Designing a minibinder for a Bdellovibrio YtkA-like protein

The target is a YtkA-like domain-containing protein from Bdellovibrio, and the chain used here may be just one domain of it.

Target sequence: MKALMLILSVCLFASCANPDYVSDDDQHLQNKPMADGAYFSKVRIMAKISWENAPTSEQANAFVLNFSAPSDQFNELAVSLWMPSMGHGSIPVKIEKINATQYRITDVYFLMPGDWDIRFTLKNNGVTIDSSYASMIVP

The binder is a helical miniprotein of 69 residues, which starts as: SAEEAELARKAAADPEARRLRPYVQELLRELERKFPPGRPLSPAQRRHRELTLEYIRHELEPVVERLRQ

Predicted structure:
Amino acid sequence: MKALMLILSVCLFASCANPDYVSDDDQHLQNKPMADGAYFSKVRIMAKISWENAPTSEQANAFVLNFSAPSDQFNELAVSLWMPSMGHGSIPVKIEKINATQYRITDVYFLMPGDWDIRFTLKNNGVTIDSSYASMIVP
Amino acid sequence: SAEEAELARKAAADPEARRLRPYVQELLRELERKFPPGRPLSPAQRRHRELTLEYIRHELEPVVERLRQ
């Protein structure tokens, strides 16, 4: 409680600032991701996102990630959310493996409306072997 | 308080605090919009609000702690 009040006090005394929403990686626009899936180029599989309800900043979201084929190259999935325009992440998601090709992702909070990346990391025994992401506008 | 005023002065001049300010201000505006004071919240809404506040605290705590030294 006191730490939160001090945090709020610091914010309240701060003058208005124009945040730098312009990405410093315009050259990365050539590698535009899909909104409804991600391709993992090292393991050479596709993953598709199936939202349980249309994604929104107004509440927790959930989706199933559907891999195009099973793979022995990874045994763990990590998922995180990133808002490039604001340079911030979000609350950690929950991940449940359903079967060899499907994972359910819950506690998906988009903290505000806007452009969001959903980052996927494939790991084998704690070692990152591949990564990809989807990008979408969330209302 | 005098401690709060000193912290505010340090934050106004600190580059990291200045970078974080618009981001935190927007999160706080979103909280006010989604969860206005005085409105009853469902358990899911309370969890959403609390998790968002905890995320804000996580982002700010290292800066605030450094500025207190």

The site is built largely from target loops. It offers hydrophobic side chains at M86, I91, Y109, L111 and M112, a short strand around H88 and G89, and acidic groups at E58 and D107. The binder covers it with helices 2 and 3, and at the start also touches the target's greasy N-terminal segment. All structures here are computed models, and every outcome is a prediction drawn from them, with nothing measured.

Each trial mutates the incumbent, meaning the best binder so far.

Q: What do E30A and R68E do in trial 1?

A: They are predicted to destabilize the complex severely, so the starting design stays. Binder E30, on helix 2, lies against target M112 and P113, close to the like charge of E58. Binder R68, ending helix 3, only grazes target L6. The variant cannot be placed reliably. Alanine may give up useful packing, but the charge reversal at 68 could also be responsible.

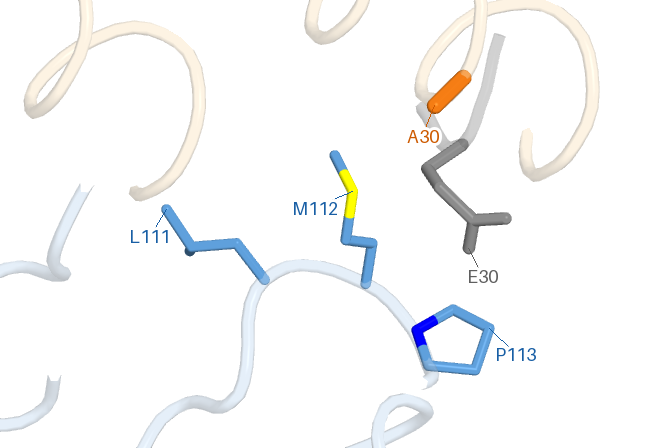
E30A beside target L111, M112 and P113, with the old side chain in gray, the new in orange and target residues in blue. Only one of the repeated predictions is pictured each time, with dashes for its possible hydrogen bonds; the text goes by what most predictions agree on, which may be fewer bonds.

Q: How do E50D and Y55F fare in trial 2?

A: The pair is computed to be favorable, and this design becomes the incumbent. Both sit on helix 3, where position 50 makes no lasting contact. Binder F55 gives up tyrosine's hydrogen bond to the target G89 backbone but still rests on G89, S90, I91 and L111. The pose shifts, and binder E30 leaves target P113. A plain aromatic ring may suit this largely nonpolar patch better, though E50D could share the credit.

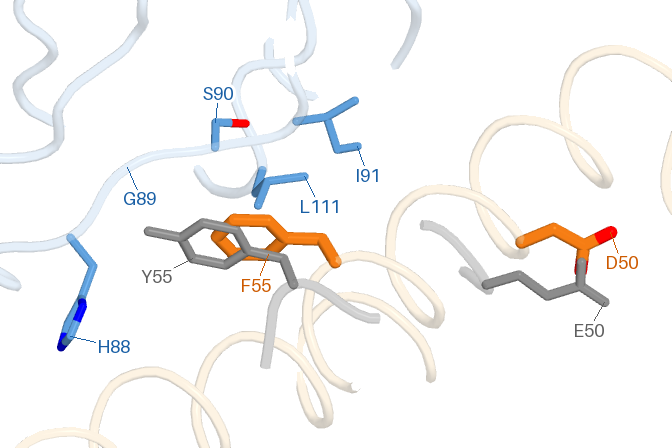
Y55F and E50D, with target H88, G89, S90, I91 and L111.

Q: Trial 3 combines E4K, Q25L, F55T and L60Q. What follows?

A: The variant is far less likely to bind, by the model, and is dropped. Binder E4 and Q25 have no stable partners, while F55 covers the target's G89 to I91 stretch and binder L60 meets target L4. No dependable pose remains. Threonine is probably too small to replace the ring, although its effect is not isolated.

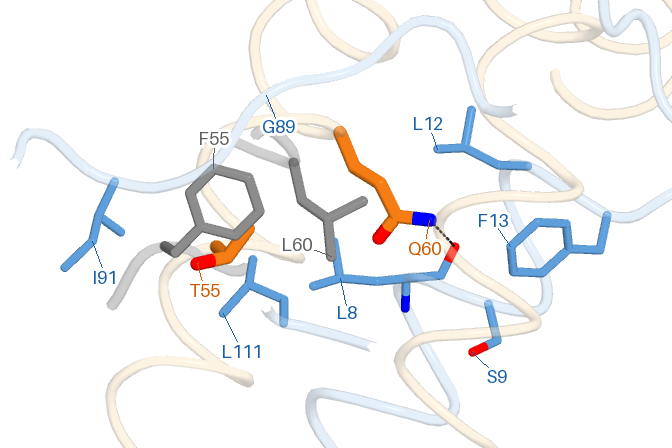
F55T and L60Q, with target L8, F13, G89, I91 and L111.

Q: What comes of A8R, A12M, L27Y and V64I in trial 4?

A: The design ranks far lower and is set aside. On helix 2, Y27 keeps leucine's contacts with target L111 and M112 and adds hydrogen bonds to H88 and the G89 backbone. However, binder Y23 loses its own bond to target G89 and its contact with M112, suggesting that the larger ring displaces its neighbor. Binder R8 and I64 reach the target's N-terminal segment, while binder M12 stays free. New hydrogen bonds need not mean a better interface.

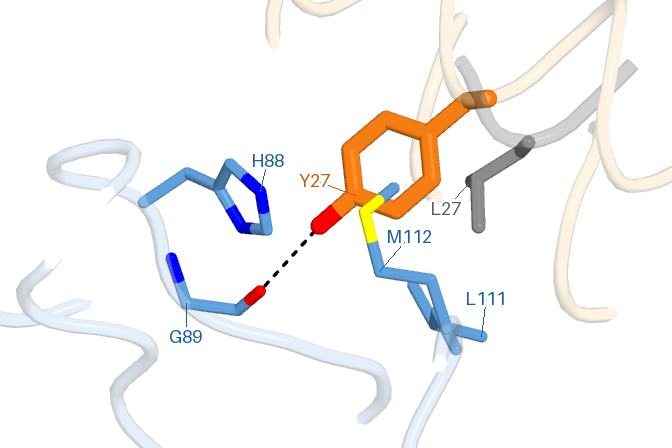
L27Y among target H88, G89, L111 and M112.

Q: How does trial 5, with R21Q, R47K, H48Y and V64A, compare?

A: It ranks about level, and the incumbent stays. On helix 3, K47 retains the salt bridge to target D107 but lacks arginine's hydrogen bond to Y109 and its closeness to the positive K94. Binder Y48 adds bonds to the target backbone at S57 and F110, while binder K34 loses its bond to S57. Binder Q21 and A64 merely brush the target. The gains and losses may cancel.

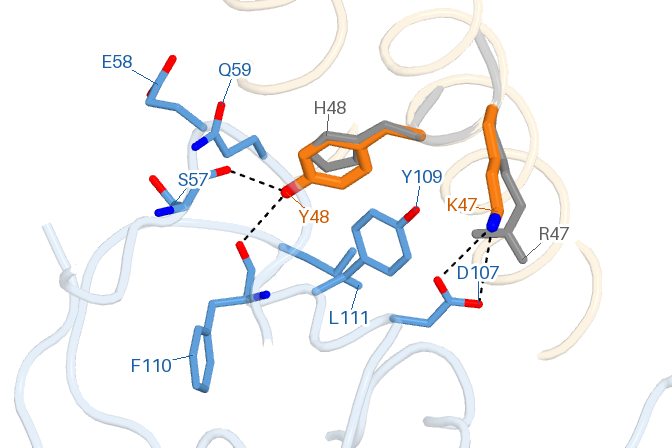
H48Y and R47K near target S57, Q59, D107 and Y109, with the old binder laid onto the new pose.

Q: What is the effect of E16D, P22A, P62A and V63T in trial 6?

A: They are predicted to be advantageous, and all are carried into a new incumbent. The contacts explain little: binder D16 skims target H88, and positions 22, 62 and 63 now have no regular partner. In the shifted pose, binder E26 gains contact with target M86. Alanine favors a helix much more than proline does, so helices 2 and 3 may be steadier, but no single mutation can be credited.

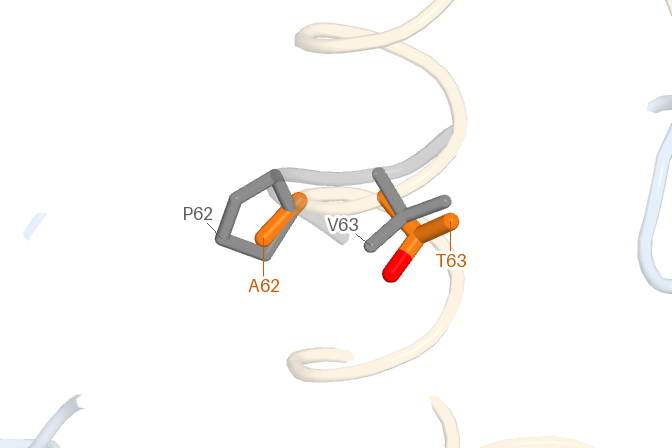
P62A and V63T, with the old binder laid onto the new pose and no target residue near enough to draw.

Q: Trial 7 introduces Y23D, R33Q, E59S and L60I. How does it do?

A: It is computed to be strongly unfavorable and is discarded, having no trustworthy pose. Binder Y23 nestles among target M86, H88 and M112 and hydrogen-bonds to the G89 backbone. Aspartate would put a charge in that mostly nonpolar pocket, and glutamine at 33 cannot keep the salt bridge to target E58. These seem likelier causes than the changes at binder 59 and 60, which hardly engage the target.

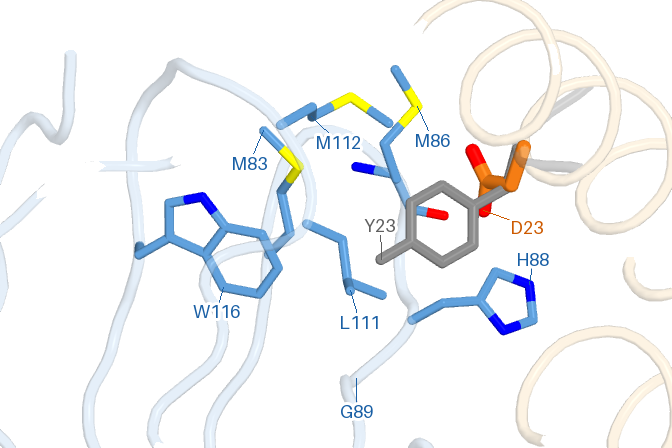
Y23D laid onto the earlier pose, with target M86, H88, G89 and M112.

Q: What happens with L27I and L28I in trial 8?

A: They are predicted to be tolerated, without displacing the incumbent. Binder I27 holds on to target L111 and M112 and also reaches H88, while position 28 stays out of the interface. Set beside the earlier tyrosine, this suggests that position 27 suits a medium-sized aliphatic side chain.

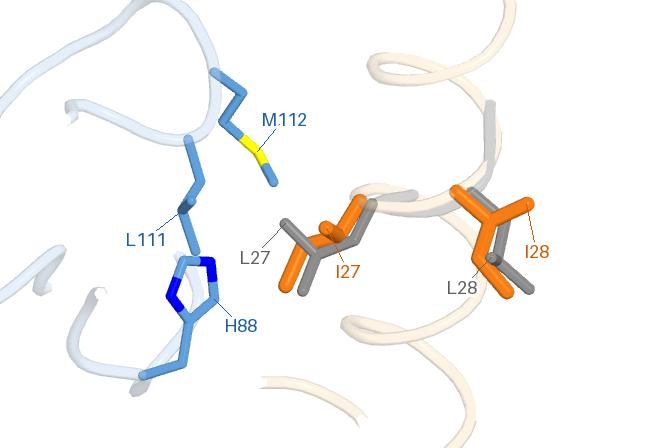
L27I and L28I by target H88, L111 and M112, with the old binder laid onto the new pose.

Q: Where do H48Q and V64A leave trial 9?

A: The variant is about as likely to bind, by the model, and is not adopted. Binder Q48 keeps histidine's contact with target Y109 and trades the one with Q59 for a hydrogen bond to the E58 backbone. Binder A64 only brushes target A3. Position 48 seems to accept varied side chains capable of hydrogen bonding.

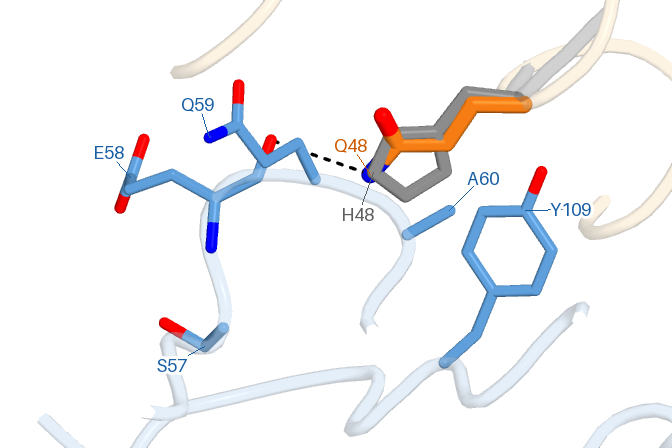
H48Q near target E58, Q59 and Y109, with the old binder laid onto the new pose.

Q: What do Y23H, L51Y, E61L and V64F yield in trial 10?

A: They are predicted to be very damaging, and the incumbent stands. No convincing complex forms, so only the old contacts offer clues. Histidine at 23 may fall short of the target G89 backbone, and tyrosine may be too bulky where binder L51, on helix 3, fits against target I91 and Y109. Binder positions 61 and 64 have no regular contacts to lose.

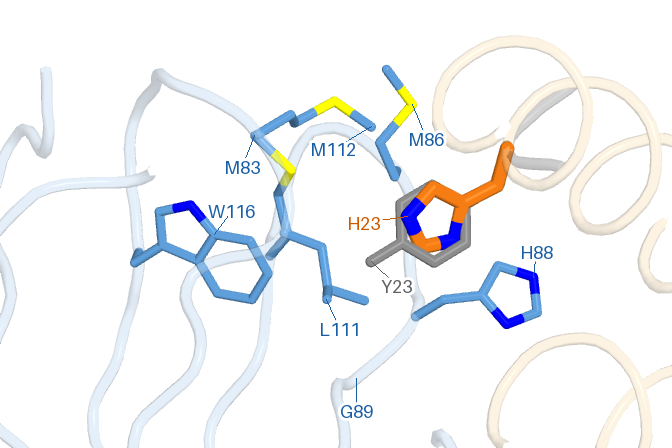
Y23H laid onto the earlier pose, with target M86, H88, G89 and M112.

Q: Trial 11 makes E30Q and R49Y. What is the result?

A: The pair is computed to be neutral and is not kept. Binder Q30 still leans on target M112 and removes the like-charge pairing with E58, while position 49 stays unengaged. That repulsion therefore seems to cost little. Given the earlier alanine variant, length may matter more than charge at position 30.

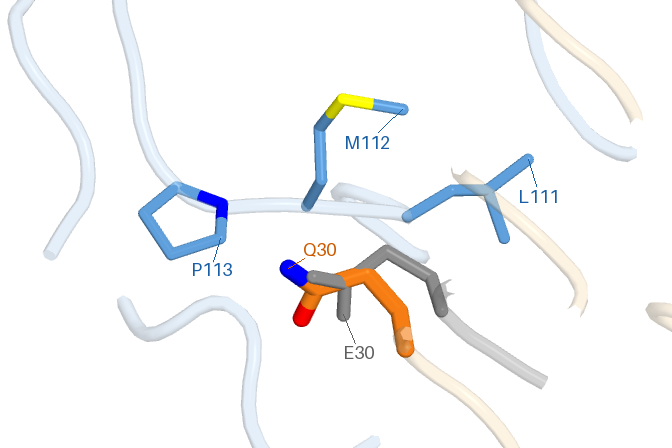
E30Q beside target L111, M112 and P113.

Q: How do L60M and V64L perform in trial 12?

A: The design ranks about the same, leaving the incumbent in place. Late in helix 3, M60 picks up a contact with target L4, while position 64 has no steady partner before or after. This extra touch on the target's N-terminal segment appears to add little.

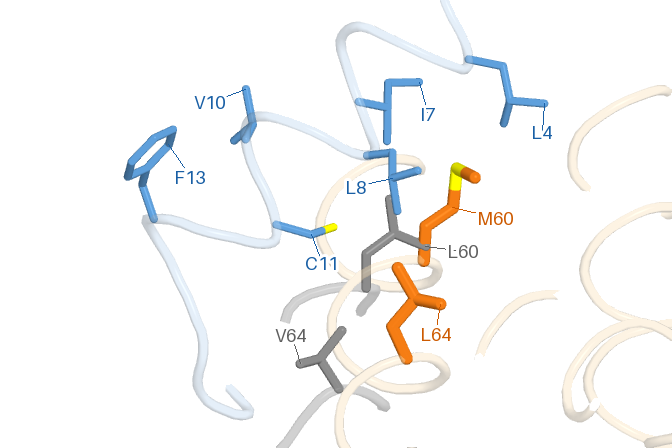
L60M and V64L, with target L4, I7, L8 and V10.

Q: What about L28S and E54Y in trial 13?

A: They are predicted neither to stabilize nor to destabilize the complex, and are not carried forward. Binder position 28 stays clear of the target, and position 54 loses only a faint touch on target Y21. Both probably lie far enough from the heart of the interface to absorb a change in chemistry.

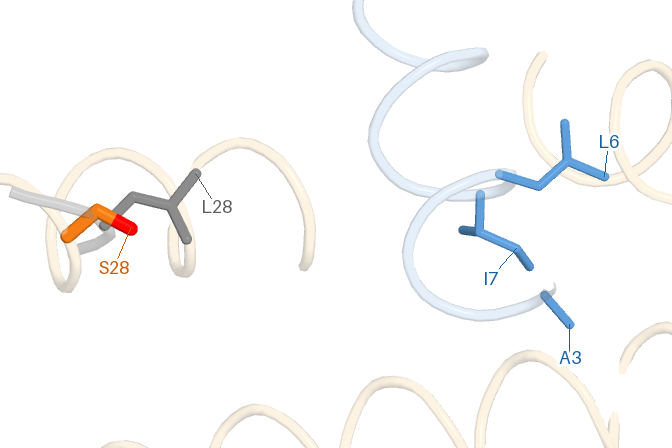
L28S with target A3, L6 and I7.

Q: Trial 14 brings Y23L, K34N, H58L and R68A. How does it turn out?

A: It ranks far below the incumbent and is rejected, with no credible placement on the target. Leucine cannot make binder Y23's hydrogen bond to target G89. Asparagine is probably too short to reach the target backbone at S57 and L111 as binder K34 does. Binder H58 also gives up the ring that rests on target Y21, whereas binder R68 has no contact at stake. Several losses may add up here.

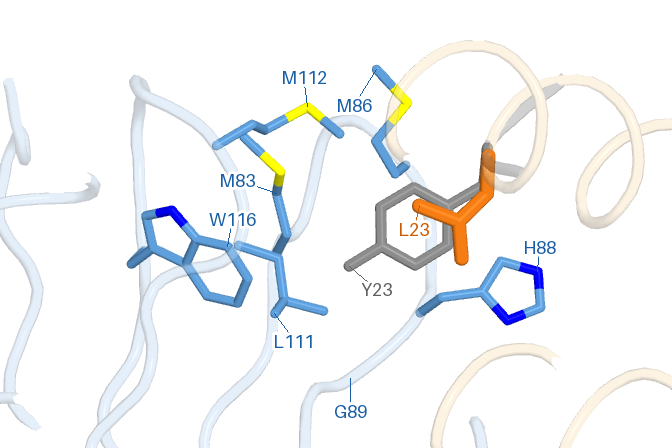
Y23L laid onto the earlier pose, with target M86, H88, G89 and M112.

Q: What do L51E and L60Y do in trial 15?

A: They are predicted to destabilize the complex greatly, and neither is kept. The model finds no reliable pose. Glutamate at 51 would press a charge against target I91 and Y109, where leucine provides a hydrophobic fit. That is the likelier cause, since binder L60 has no steady contact, although a bulky tyrosine there could contribute.

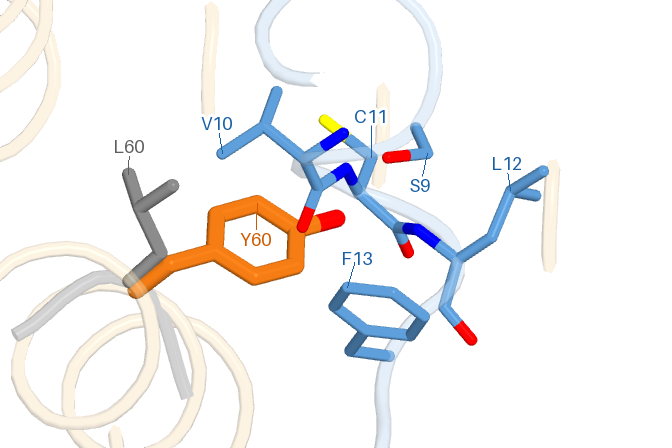
L60Y laid onto the earlier pose, with target S9 through F13.

Q: How do R21Q and E26G fare in trial 16?

A: These helix 2 mutations are predicted to be tolerated, and the incumbent is unchanged. Binder E26 lies across target M86 and M112, whereas glycine scarcely reaches M112. Position 21 remains unengaged. The packing at 26 thus looks dispensable.

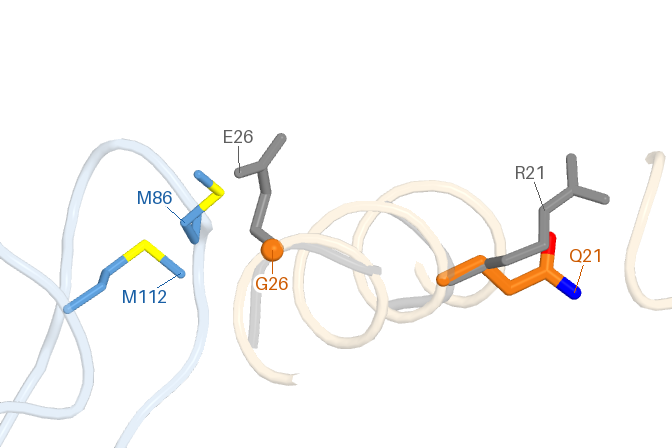
E26G and R21Q, with target M86 and M112.

Q: What comes of E26F, L28I, R57S and L60K in trial 17?

A: The variant is much less likely to bind, by the model, and is dropped without a well-defined pose. Of these binder positions, only 26 steadily contacts the target, at M86 and M112. Since glycine there and L28I are tolerated in earlier trials, phenylalanine may crowd the site. Changes at 57 or 60 could instead disturb the binder itself, and the contacts cannot settle which.

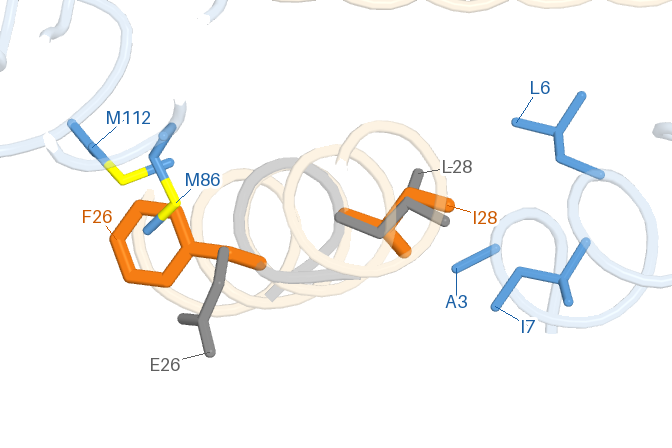
E26F and L28I laid onto the earlier pose, with target L6, I7, M86 and M112.

Q: Trial 18 tests L28V, H48I, F55Y and R57F. What happens?

A: The set is computed to be highly unfavorable, so the incumbent remains. Binder Y55 regains the hydrogen bond to target G89 but loses contact with I91. Binder I48 puts a nonpolar group against target E58, Q59 and Y109, while binder V28 and F57 make little or no contact. The shifted pose adds some contacts but breaks the salt bridge from binder R47 to target D107. This fits a preference for phenylalanine at 55 without proving it.

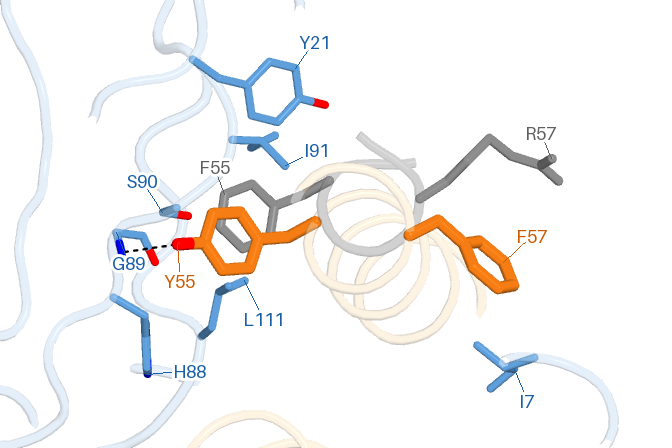
F55Y and R57F, with target I7, Y21, G89, I91 and L111.

Q: What is the effect of K34F, R49I, R57T and V64I in trial 19?

A: They are predicted to be severely damaging and are not adopted. Binder F34 lies against target E58 but cannot form lysine's hydrogen bonds to the S57 and L111 backbone. Binder R33 also loses its salt bridge to target E58. The other mutated positions stay off the target, so losing this polar anchor on helix 2 is the most plausible cause.

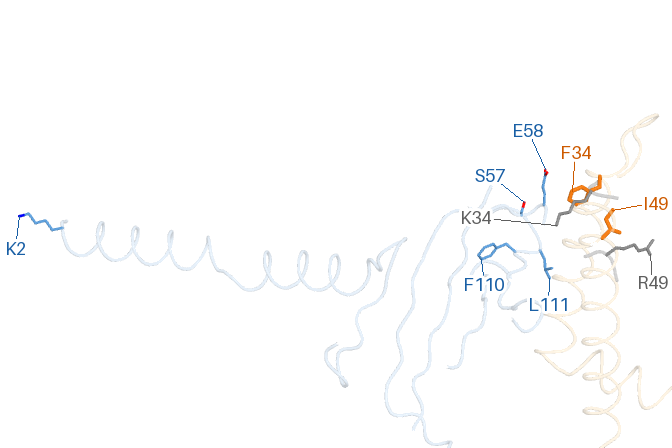
K34F and R49I, with target S57, E58, F110 and L111.

The best design overall comes from trial 6 and carries E16D, P22A, E50D, Y55F, P62A and V63T. It ranks far higher than the start, and its interface is predicted with confidence.

Final sequence: SAEEAELARKAAADPDARRLRAYVQELLRELERKFPPGRPLSPAQRRHRDLTLEFIRHELEATVERLRQ

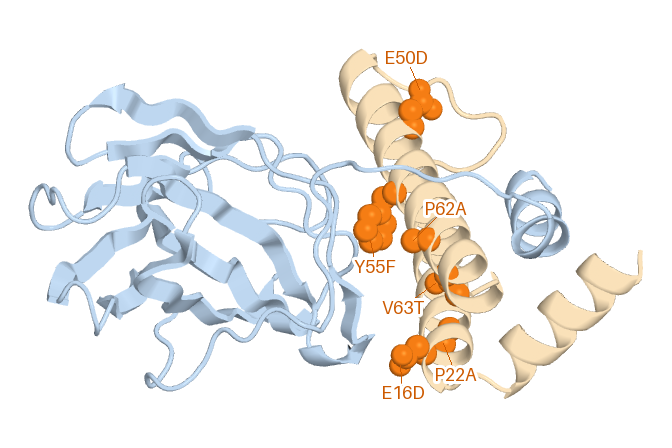
The final complex, with the target pale blue, the binder pale orange and side chains that differ from the start as orange spheres.

Q: What does this target want from a binder?

A: The predictions favor a hydrophobic center with polar anchors around it, though the roles of single residues are inferred from grouped mutations. On helix 2, they favor tyrosine at 23 to lie among target M86, H88 and M112 and bond to G89, and leucine or isoleucine at 27 against target L111 and M112. On helix 3, they favor leucine at 51 against target I91 and Y109, and phenylalanine at 55 over target G89 to I91.

Around that center, the preferred design has lysine at 34 reaching the target backbone, arginine at 33 facing target E58, and a positive residue at 47 facing target D107. Histidine, glutamine or tyrosine serves at binder 48, and glutamate or glutamine at 30. Alanine in place of proline at 22 and 62 may support the helices.

The predictions argue against replacing binder Y23 or K34, shrinking F55, putting charge or bulk at 51, and adding aromatic rings at 26 or 27. Extra contacts with the target's N-terminal segment bring no predicted gain in binding.